Design review: a minibinder against a Commensalibacter phosphoribohydrolase

The starting design is a 70-residue minibinder with no reliably predicted position on its target, cytokinin riboside 5'-monophosphate phosphoribohydrolase from Commensalibacter. Nothing here rests on measurement: every structure and every effect on binding is computed.

Target sequence: MSTYTHSITVFCGSHLGNHPAYEQAGKDLGIGLVHNNFRLVFGGGNVGIMGTVSNTVLDLNGAVKGIIPKFLQKKEGQHSRVKDLVITEDMHQRKEILYNEADAFLCLPGGIGTFDEFFEILTWKQLHLHTKPIIIINIQNWAEAVCNQLKTIVDEGFADPSMLELFEVIDDIPTTLNRLTELFAK

Starting binder sequence: PAFYFGSEEDRREFMDAIAAGDKRRARRLARRLRRKLRRALANPEGLSPKRREELEFGLDVAEYVLAAAQ

Modelled complex:
């Protein structure tokens, strides 16, 4: 029986990307989650970075919960090794569970779906619907353009500068998880 | 059980130190395992692809523990 102190929802890509640093970050995150006694909460698939993180945690006997909608079971390769798997009717139910199960949110390299999830939880935090930590792990500056766009939104008067304080950008996995342990200790 | 550290005993000893929160012991074990695994990986042609992957994963774990110890 796997024990854990906190649950971390990880948003990440269904592809491996074009640089070995992306897959390595997935491995490092899986190792770091187990090292810090955190449960992985994720999209439930066995492809890309999502598969890398989940397989790493499972190989180390860590705690995992997966949430996958019916229509993505084949496309994302429903993860047969995940015993705590929730199959949802649609993406909205998937997102709701992913968000509610979390004590914190991490974004690893990914595509449009990763940023869709990031922007939704950022919006919820701006509306005071939660107070959970949000961290972008900016491996290879993969998220730099989005971070710059968020600054532009403030500069152009569409958001208060305090919006940029709702999330953190950190460049590596060990620093990110040390930061989370600091935040959870308070 | 996975044998990512070369043996189940090595894995258990290392994971026990982490579970106990014994940071000094975990760091010492990580340094020892890193050296052992680097030595084993220095001649990868004597290793099956699966065995090489297992040792490389063990090295990743040891490196993470050492990096996190700052």
């Amino acid at each position: 029986m796997s024990t854990y102190t906190h649950s971390i929802t990880v948003f990440c890509g269904s592809h491996l990307g074009n640089h070995p640093a992306y897959e390595q970050a997935g491995k490092d995150l899986g190792i770091g989650l187990v090292h810090n006694n955190f449960r992985l909460v994720f999209g439930g698939g066995n492809v890309g970075i999502m598969g890398t993180v989940s397989n790493t945690v499972l190989d180390l006997n860590g705690a995992v919960k997966g949430i996958i909608p019916k229509f993505l079971q084949k496309k994302e390769g429903q993860h047969s090794r995940v015993k705590d798997l929730v199959i949802t009717e649609d993406m909205h139910q998937r997102k709701e569970i992913l968000y509610n199960e979390a004590d914190a949110f991490l974004c690893l390299p990914g595509g449009i779906g990763t940023f869709d999830e990031f922007f939704e939880i950022l919006t919820w935090k701006q509306l005071h619907l939660h107070t959970k930590p949000i961290i972008i792990i900016n491996i290879q500056n993969w998220a730099e353009a989005v971070c710059n766009q968020l600054k532009t939104i403030v500069d152009e008067g569409f958001a208060d500068p305090s919006m940029l304080e709702l999330f953190e950008v950190i460049d590596d996995i060990p620093t990110t998880l040390n930061r989370l342990t600091e935040l959870f200790a308070k | 059980p996975a044998f990512y550290f070369g043996s189940e005993e090595d894995r258990r000893e290392f994971m026990d130190a982490i579970a106990a929160g014994d940071k000094r012991r975990a760091r010492r074990l990580a340094r020892r395992l890193r050296r052992k695994l680097r030595r084993a990986l220095a001649n990868p042609e004597g290793l099956s692809p699966k065995r090489r992957e297992e040792l490389e994963f063990g090295l990743d774990v040891a490196e993470y523990v050492l990096a996190a110890a700052q």

All mutations are in the binder. Each variant is made from the running best and compared with it.

1. Predicted affinity for the target increases following p.Met15Asn and p.Gly21Gln, with the starting design as reference. The binder now takes up a defined position, yet neither Asn15 in its first helix nor Gln21 in a loop makes a consistent contact with the target. Their contacts do not explain the gain, and neither mutation can be credited alone. Both are carried forward.

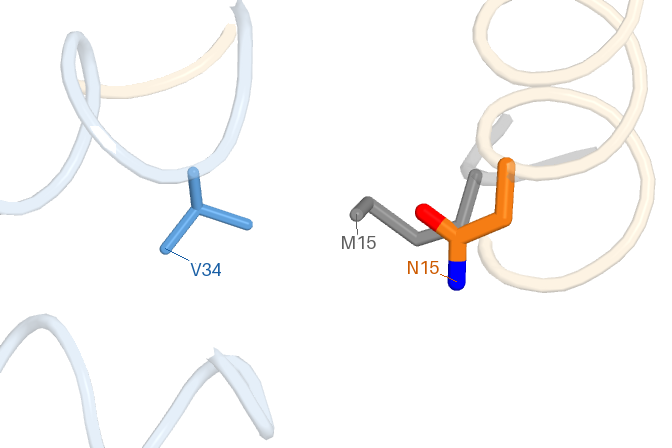
Close-up of p.Met15Asn, with the old side chain in gray, the new one in orange and target Val34 in blue. In every panel, a dashed line is a polar contact in that particular model; the description keeps to bonds found in a majority of the models.

2. Bottom line on p.Tyr64Arg with p.Ala68Gln: much poorer predicted binding. In the running best, Tyr64 on binder helix 3 lies against target Ile31, Gly32, His35, Ile173 and Pro174 and hydrogen-bonds to target Asn36. One turn along, the backbone of Ala68 bonds to target Asn178. The variant loses its defined position. A charged arginine may suit this largely nonpolar patch poorly, but its effect cannot be separated from that of the glutamine.

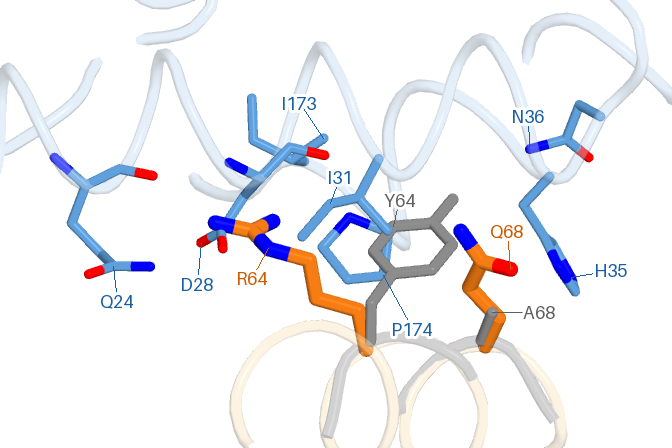
The p.Tyr64Arg and p.Ala68Gln mutations overlaid on the earlier design's pose, with target Gln24, Asp28, Ile31, His35, Asn36, Ile173 and Pro174.

3. In the p.Ala68Arg variant, modelled recognition of the target is far poorer than in the running best. No dependable complex emerges. The bond from binder Ala68 to target Asn178 uses the backbone, which arginine also has, so the likely difficulty is a long side chain keeping the helix from approaching closely.

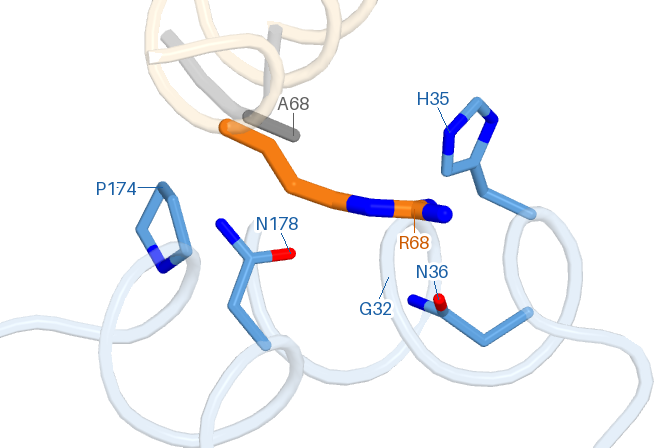
The p.Ala68Arg mutation superimposed on the earlier pose, near target Gly32, His35, Asn36, Pro174 and Asn178.

4. From what the model says, p.Tyr64Phe likely diminishes binding sharply. Phenylalanine keeps the aromatic ring and lacks only the hydroxyl, the group suited to bonding with target Asn36, yet the binder no longer settles in place. The hydroxyl therefore seems to matter in this design, though not necessarily through that particular bond.

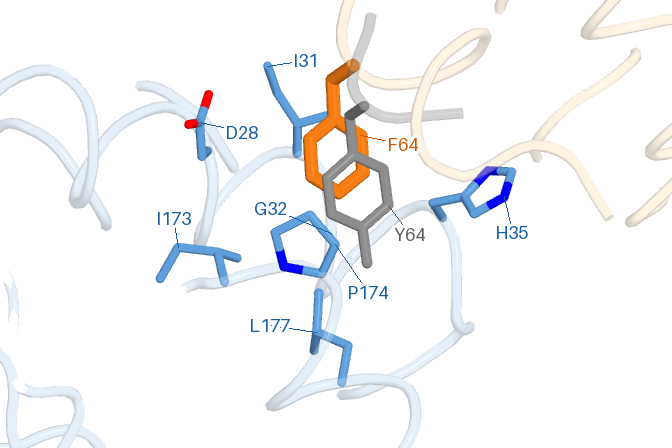
The p.Tyr64Phe mutation among target Asp28, Ile31, Gly32, His35, Ile173, Pro174 and Leu177.

5. Computed affinity decreases relative to the running best following p.Asp60Glu and p.Ala62Val. On binder helix 3, Asp60 hydrogen-bonds to target Gln24, while Ala62 has no regular partner on the target. With both changed, the placement becomes uncertain. The longer glutamate could misalign the bond, or the β-branched valine could strain the helix.

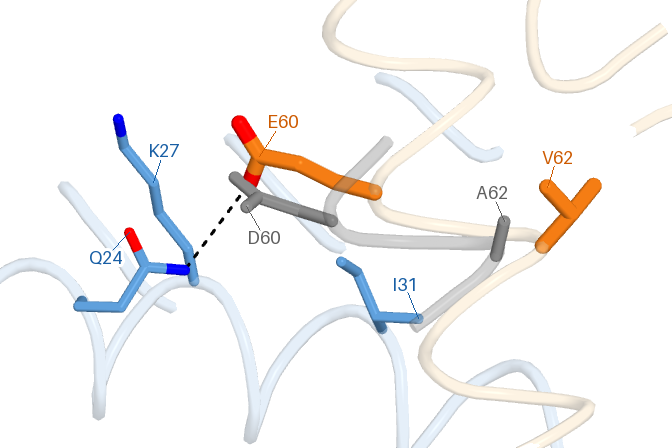
The p.Asp60Glu and p.Ala62Val mutations, with target Gln24, Lys27 and Ile31.

6. Bottom line on p.Ala17Val: greatly improved binding in the prediction. Ala17 on binder helix 1 has no lasting target contact, and Val17 only grazes target His35. The larger changes lie elsewhere: binder Phe14 now rests on target Leu60, the backbone of binder Ile18 bonds to target His35, and binder Gln21 bonds to that histidine's backbone. Binder Tyr64 meanwhile gives up its bond to target Asn36. Valine probably acts indirectly, by adjusting how helix 1 meets the target. This variant becomes the running best.

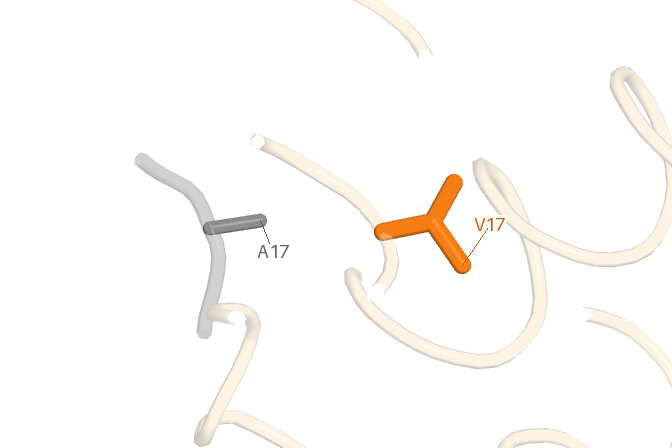
The p.Ala17Val mutation, with the old binder overlaid on the new pose and no target residue near enough to draw.

7. With p.Pro1His, p.Ala20Asn and p.Phe57Met, predicted recognition is much poorer than in the running best. The binder's loop residues contribute only light contacts, Pro1 with target Asp59 and Asn61, and Ala20 with target His35. Phe57 on helix 3 sits against target Ile31, Thr56 and Leu60. The variant has no clear binding position. Exchanging a broad ring for flexible methionine is a plausible cause, but it is not isolated.

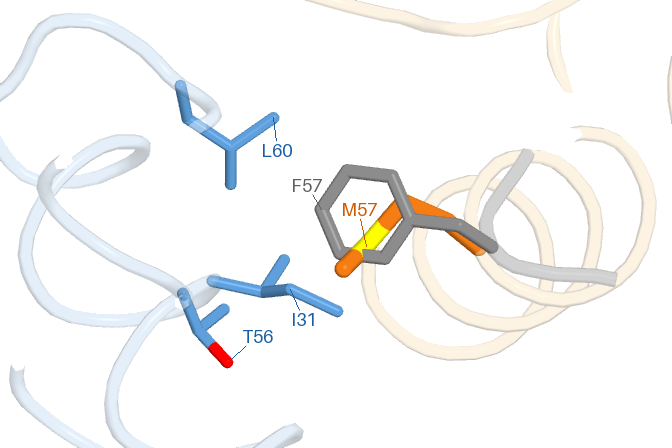
The p.Phe57Met mutation beside target Ile31, Thr56 and Leu60.

8. According to the model, p.Phe14Val, p.Ala20Thr and p.Gln21Leu together likely weaken binding a great deal. Beforehand, binder Phe14 covers target Leu60, while binder Ala20 brushes target His35 and binder Gln21 bonds to its backbone. Valine has less reach than phenylalanine, and a leucine side chain cannot hydrogen-bond. Either change, or the bulkier threonine, could explain why the complex becomes ill-defined.

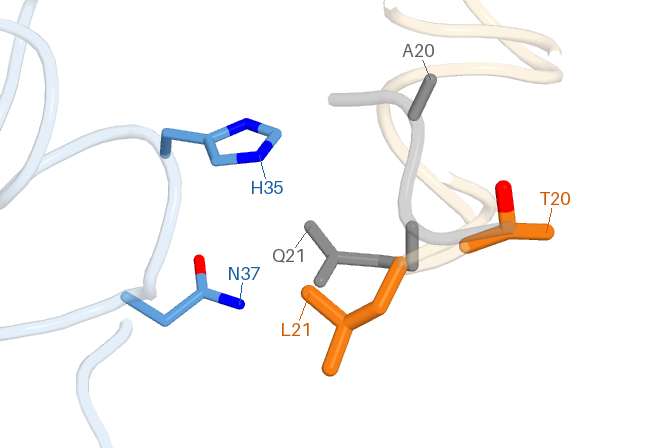
The p.Gln21Leu and p.Ala20Thr mutations overlaid on the earlier pose, with target His35 and Asn37.

9. Expected affinity falls steeply from that of the running best following p.Ala68Leu. Where alanine allows a backbone bond to target Asn178, leucine leaves the binder without a reliable placement. Leucine is uncharged and favors helices, so its sharing arginine's fate points to bulk as the problem.

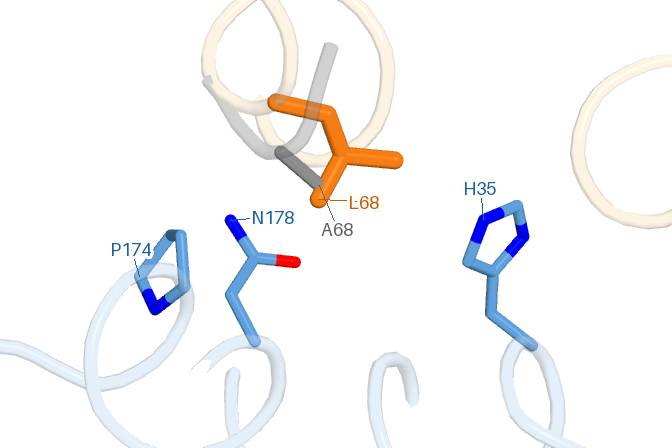
The p.Ala68Leu mutation next to target His35, Pro174 and Asn178.

10. Bottom line on p.Val61Ile with p.Tyr64Leu: far poorer computed binding. Binder Val61 and Tyr64 both press against target Ile31, and the tyrosine also spans target Gly32, His35, Ile173 and Pro174. Both replacements are hydrophobic, yet the model cannot place the variant with confidence. Shape appears to matter here as well as hydrophobicity, although either mutation could be responsible.

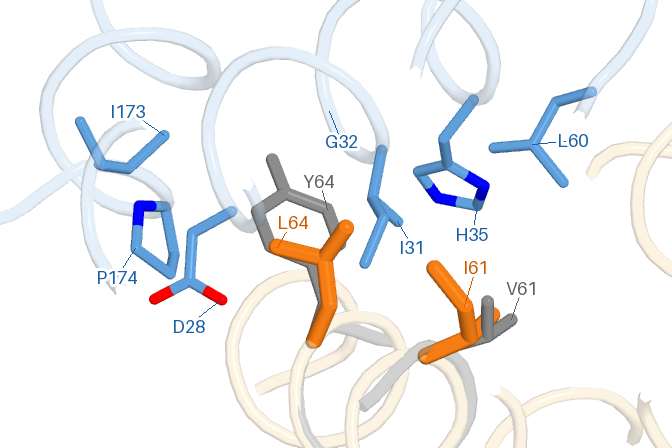
The p.Tyr64Leu and p.Val61Ile mutations superimposed on the earlier pose, with target Asp28, Ile31, Gly32, His35, Leu60, Ile173 and Pro174.

11. In the variant combining p.Ile18Leu, p.Leu47Ser and p.Ala69Asn, predicted recognition is improved over the running best. Leu18 on binder helix 1 keeps isoleucine's packing and backbone bond with target His35, and also reaches target Val34 and Leu60, perhaps because it branches farther from the backbone. In the binder's loops, Asn69 hydrogen-bonds to target His35 where alanine has no steady partner, and position 47 makes no consistent target contact before or after. The credit cannot be divided, and all three are carried forward.

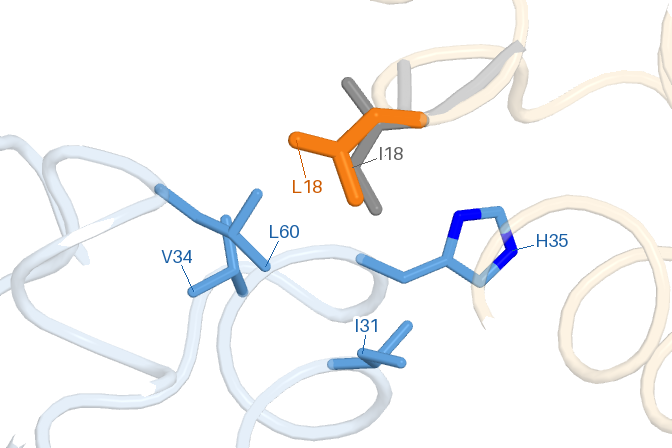
The p.Ile18Leu mutation with target Ile31, Val34, His35 and Leu60.

12. From what the model says, p.Val61Glu with p.Ala68Leu likely diminishes binding severely. The arrangement that holds binder Val61 on target Ile31 and the binder Ala68 backbone at target Asn178 gives way to an uncertain one. A carboxylate is generally a poor partner for isoleucine, but p.Ala68Leu is already damaging alone, so this says little about glutamate.

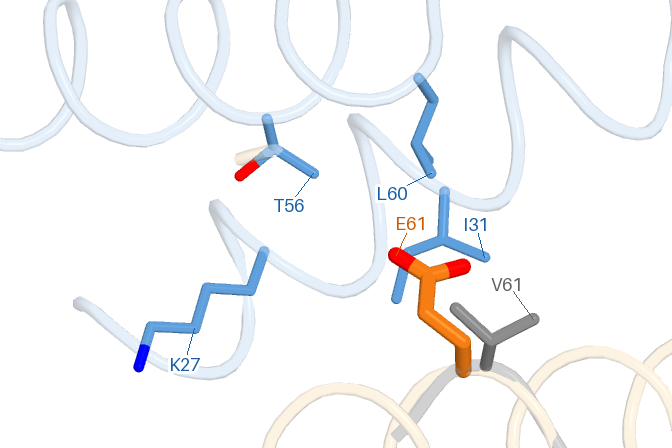
The p.Val61Glu mutation overlaid on the earlier pose, near target Lys27, Ile31, Thr56 and Leu60.

13. Modelled affinity decreases greatly following p.Tyr64His, with the running best as reference. The binder has no settled position. Histidine is aromatic and can hydrogen-bond, but its smaller, more polar ring probably cannot reproduce tyrosine's fit between target Ile31 and Pro174.

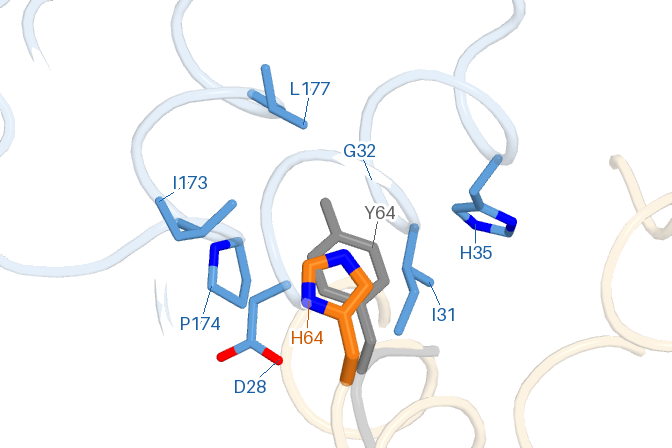
The p.Tyr64His mutation superimposed on the earlier pose, among target Asp28, Ile31, Gly32, His35, Ile173, Pro174 and Leu177.

14. Bottom line on p.Tyr64Gln: much weaker binding is predicted. The binder stays docked, with Gln64 against target Asp28 and Ile31, but tyrosine's contacts with target Gly32, His35, Ile173 and Pro174 disappear. The backbone bond from binder Ala68 to target Asn178 also goes, and binder Asp60 comes close to the like-charged target Asp28. This suggests that tyrosine helps set the position of helix 3 as a whole.

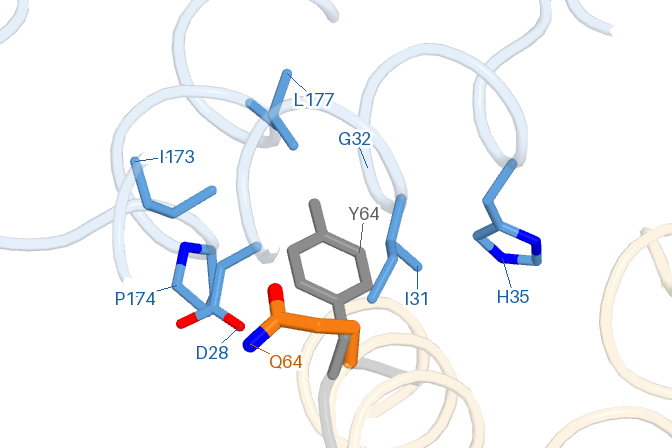
The p.Tyr64Gln mutation with target Asp28, Ile31, Gly32, His35, Ile173, Pro174 and Leu177.

15. In the p.Tyr64Ser variant, computed recognition is far below that of the running best. Of tyrosine's partners, serine retains only target Ile31, and binder Ala68 again loses its bond to target Asn178. A hydroxyl on so short a side chain apparently cannot make up for the missing ring.

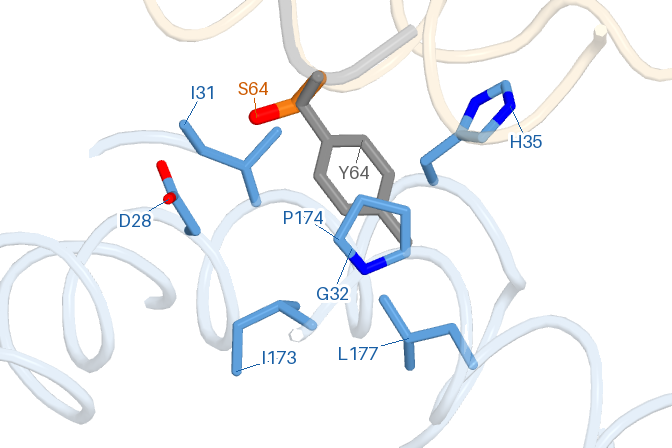
The p.Tyr64Ser mutation among target Asp28, Ile31, Gly32, His35, Ile173, Pro174 and Leu177.

16. The model indicates that p.Phe3Arg with p.Leu18Ile likely reduces binding by a wide margin. Binder loop position 3 only skims target Asp59 with either side chain. Ile18 keeps the backbone bond to target His35 and the contact with target Leu60, but loses leucine's packing against target Val34 and His35. That fits a preference for leucine, though the arginine may also contribute.

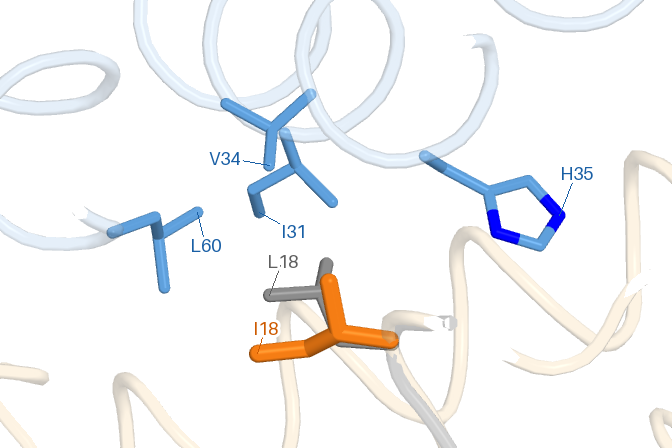
The p.Leu18Ile mutation beside target Ile31, Val34, His35 and Leu60.

17. Predicted affinity is roughly maintained following p.Ala67Ile, relative to the running best. Alanine and isoleucine at this helix 3 position both lean on target Pro174. The extra bulk seems tolerated but finds no new partner, and the mutation is not carried forward.

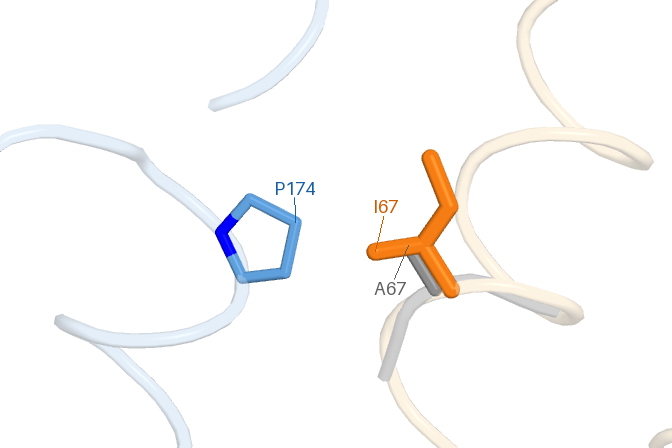
The p.Ala67Ile mutation next to target Pro174.

18. Bottom line on p.Ala20Ser, p.Val61Trp and p.Ala68Tyr: far poorer modelled binding. In the running best, these binder positions respectively brush target His35, rest on target Ile31 and bond through the backbone to target Asn178. The variant yields no trustworthy placement. Large rings on the contact face of helix 3 plausibly crowd the interface, but no single mutation can be blamed.

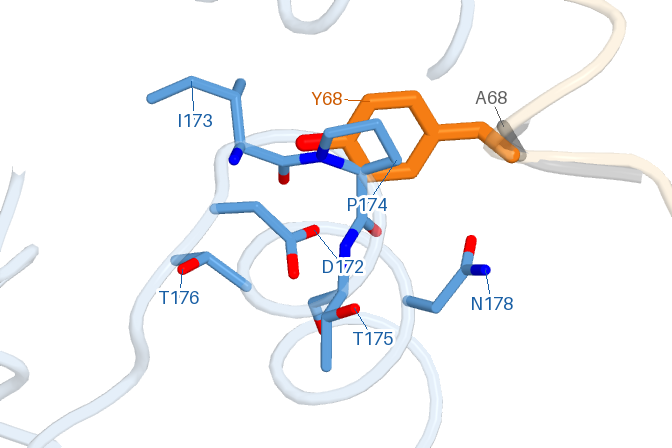
The p.Ala68Tyr mutation overlaid on the earlier pose, with target Asp172, Ile173, Pro174, Thr175, Thr176 and Asn178.

The best design overall is variant 11, which carries p.Met15Asn, p.Ala17Val, p.Ile18Leu, p.Gly21Gln, p.Leu47Ser and p.Ala69Asn. It is predicted to bind far better than the starting design, and its interface is modelled with confidence.

Final binder sequence: PAFYFGSEEDRREFNDVLAAQDKRRARRLARRLRRKLRRALANPEGSSPKRREELEFGLDVAEYVLAANQ

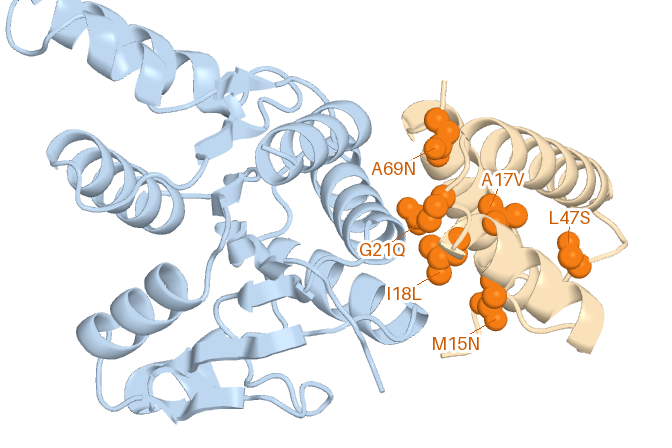
The whole final complex, with the target in pale blue, the binder in pale orange and the side chains that differ from the start as orange spheres.

The predictions favor a binder that lays helix 3 across the target's helical surface around Ile31, His35 and Pro174. The clearest preference is for tyrosine at binder position 64, where phenylalanine, histidine, glutamine and serine each fare far worse alone. Binder position 68 appears to need a small side chain so that its backbone can reach target Asn178, whereas position 67 accepts alanine or isoleucine. Binder Phe57 and Val61 give hydrophobic cover to target Ile31, and binder Asp60 bonds to target Gln24, although these positions are changed only in combinations.

The favored design also surrounds target His35, with packing from binder Leu18 and Val65 and hydrogen bonds from binder Gln21, Asn69 and the Leu18 backbone. Nonpolar side chains at binder positions 14, 18 and 57 cover target Leu60, and binder Val17 seems to help seat helix 1. The changes to avoid, on these predictions, are replacing binder Tyr64 and enlarging binder Ala68. With less certainty, the same goes for adding bulk or charge at binder Val61 and removing the rings of binder Phe14 and Phe57.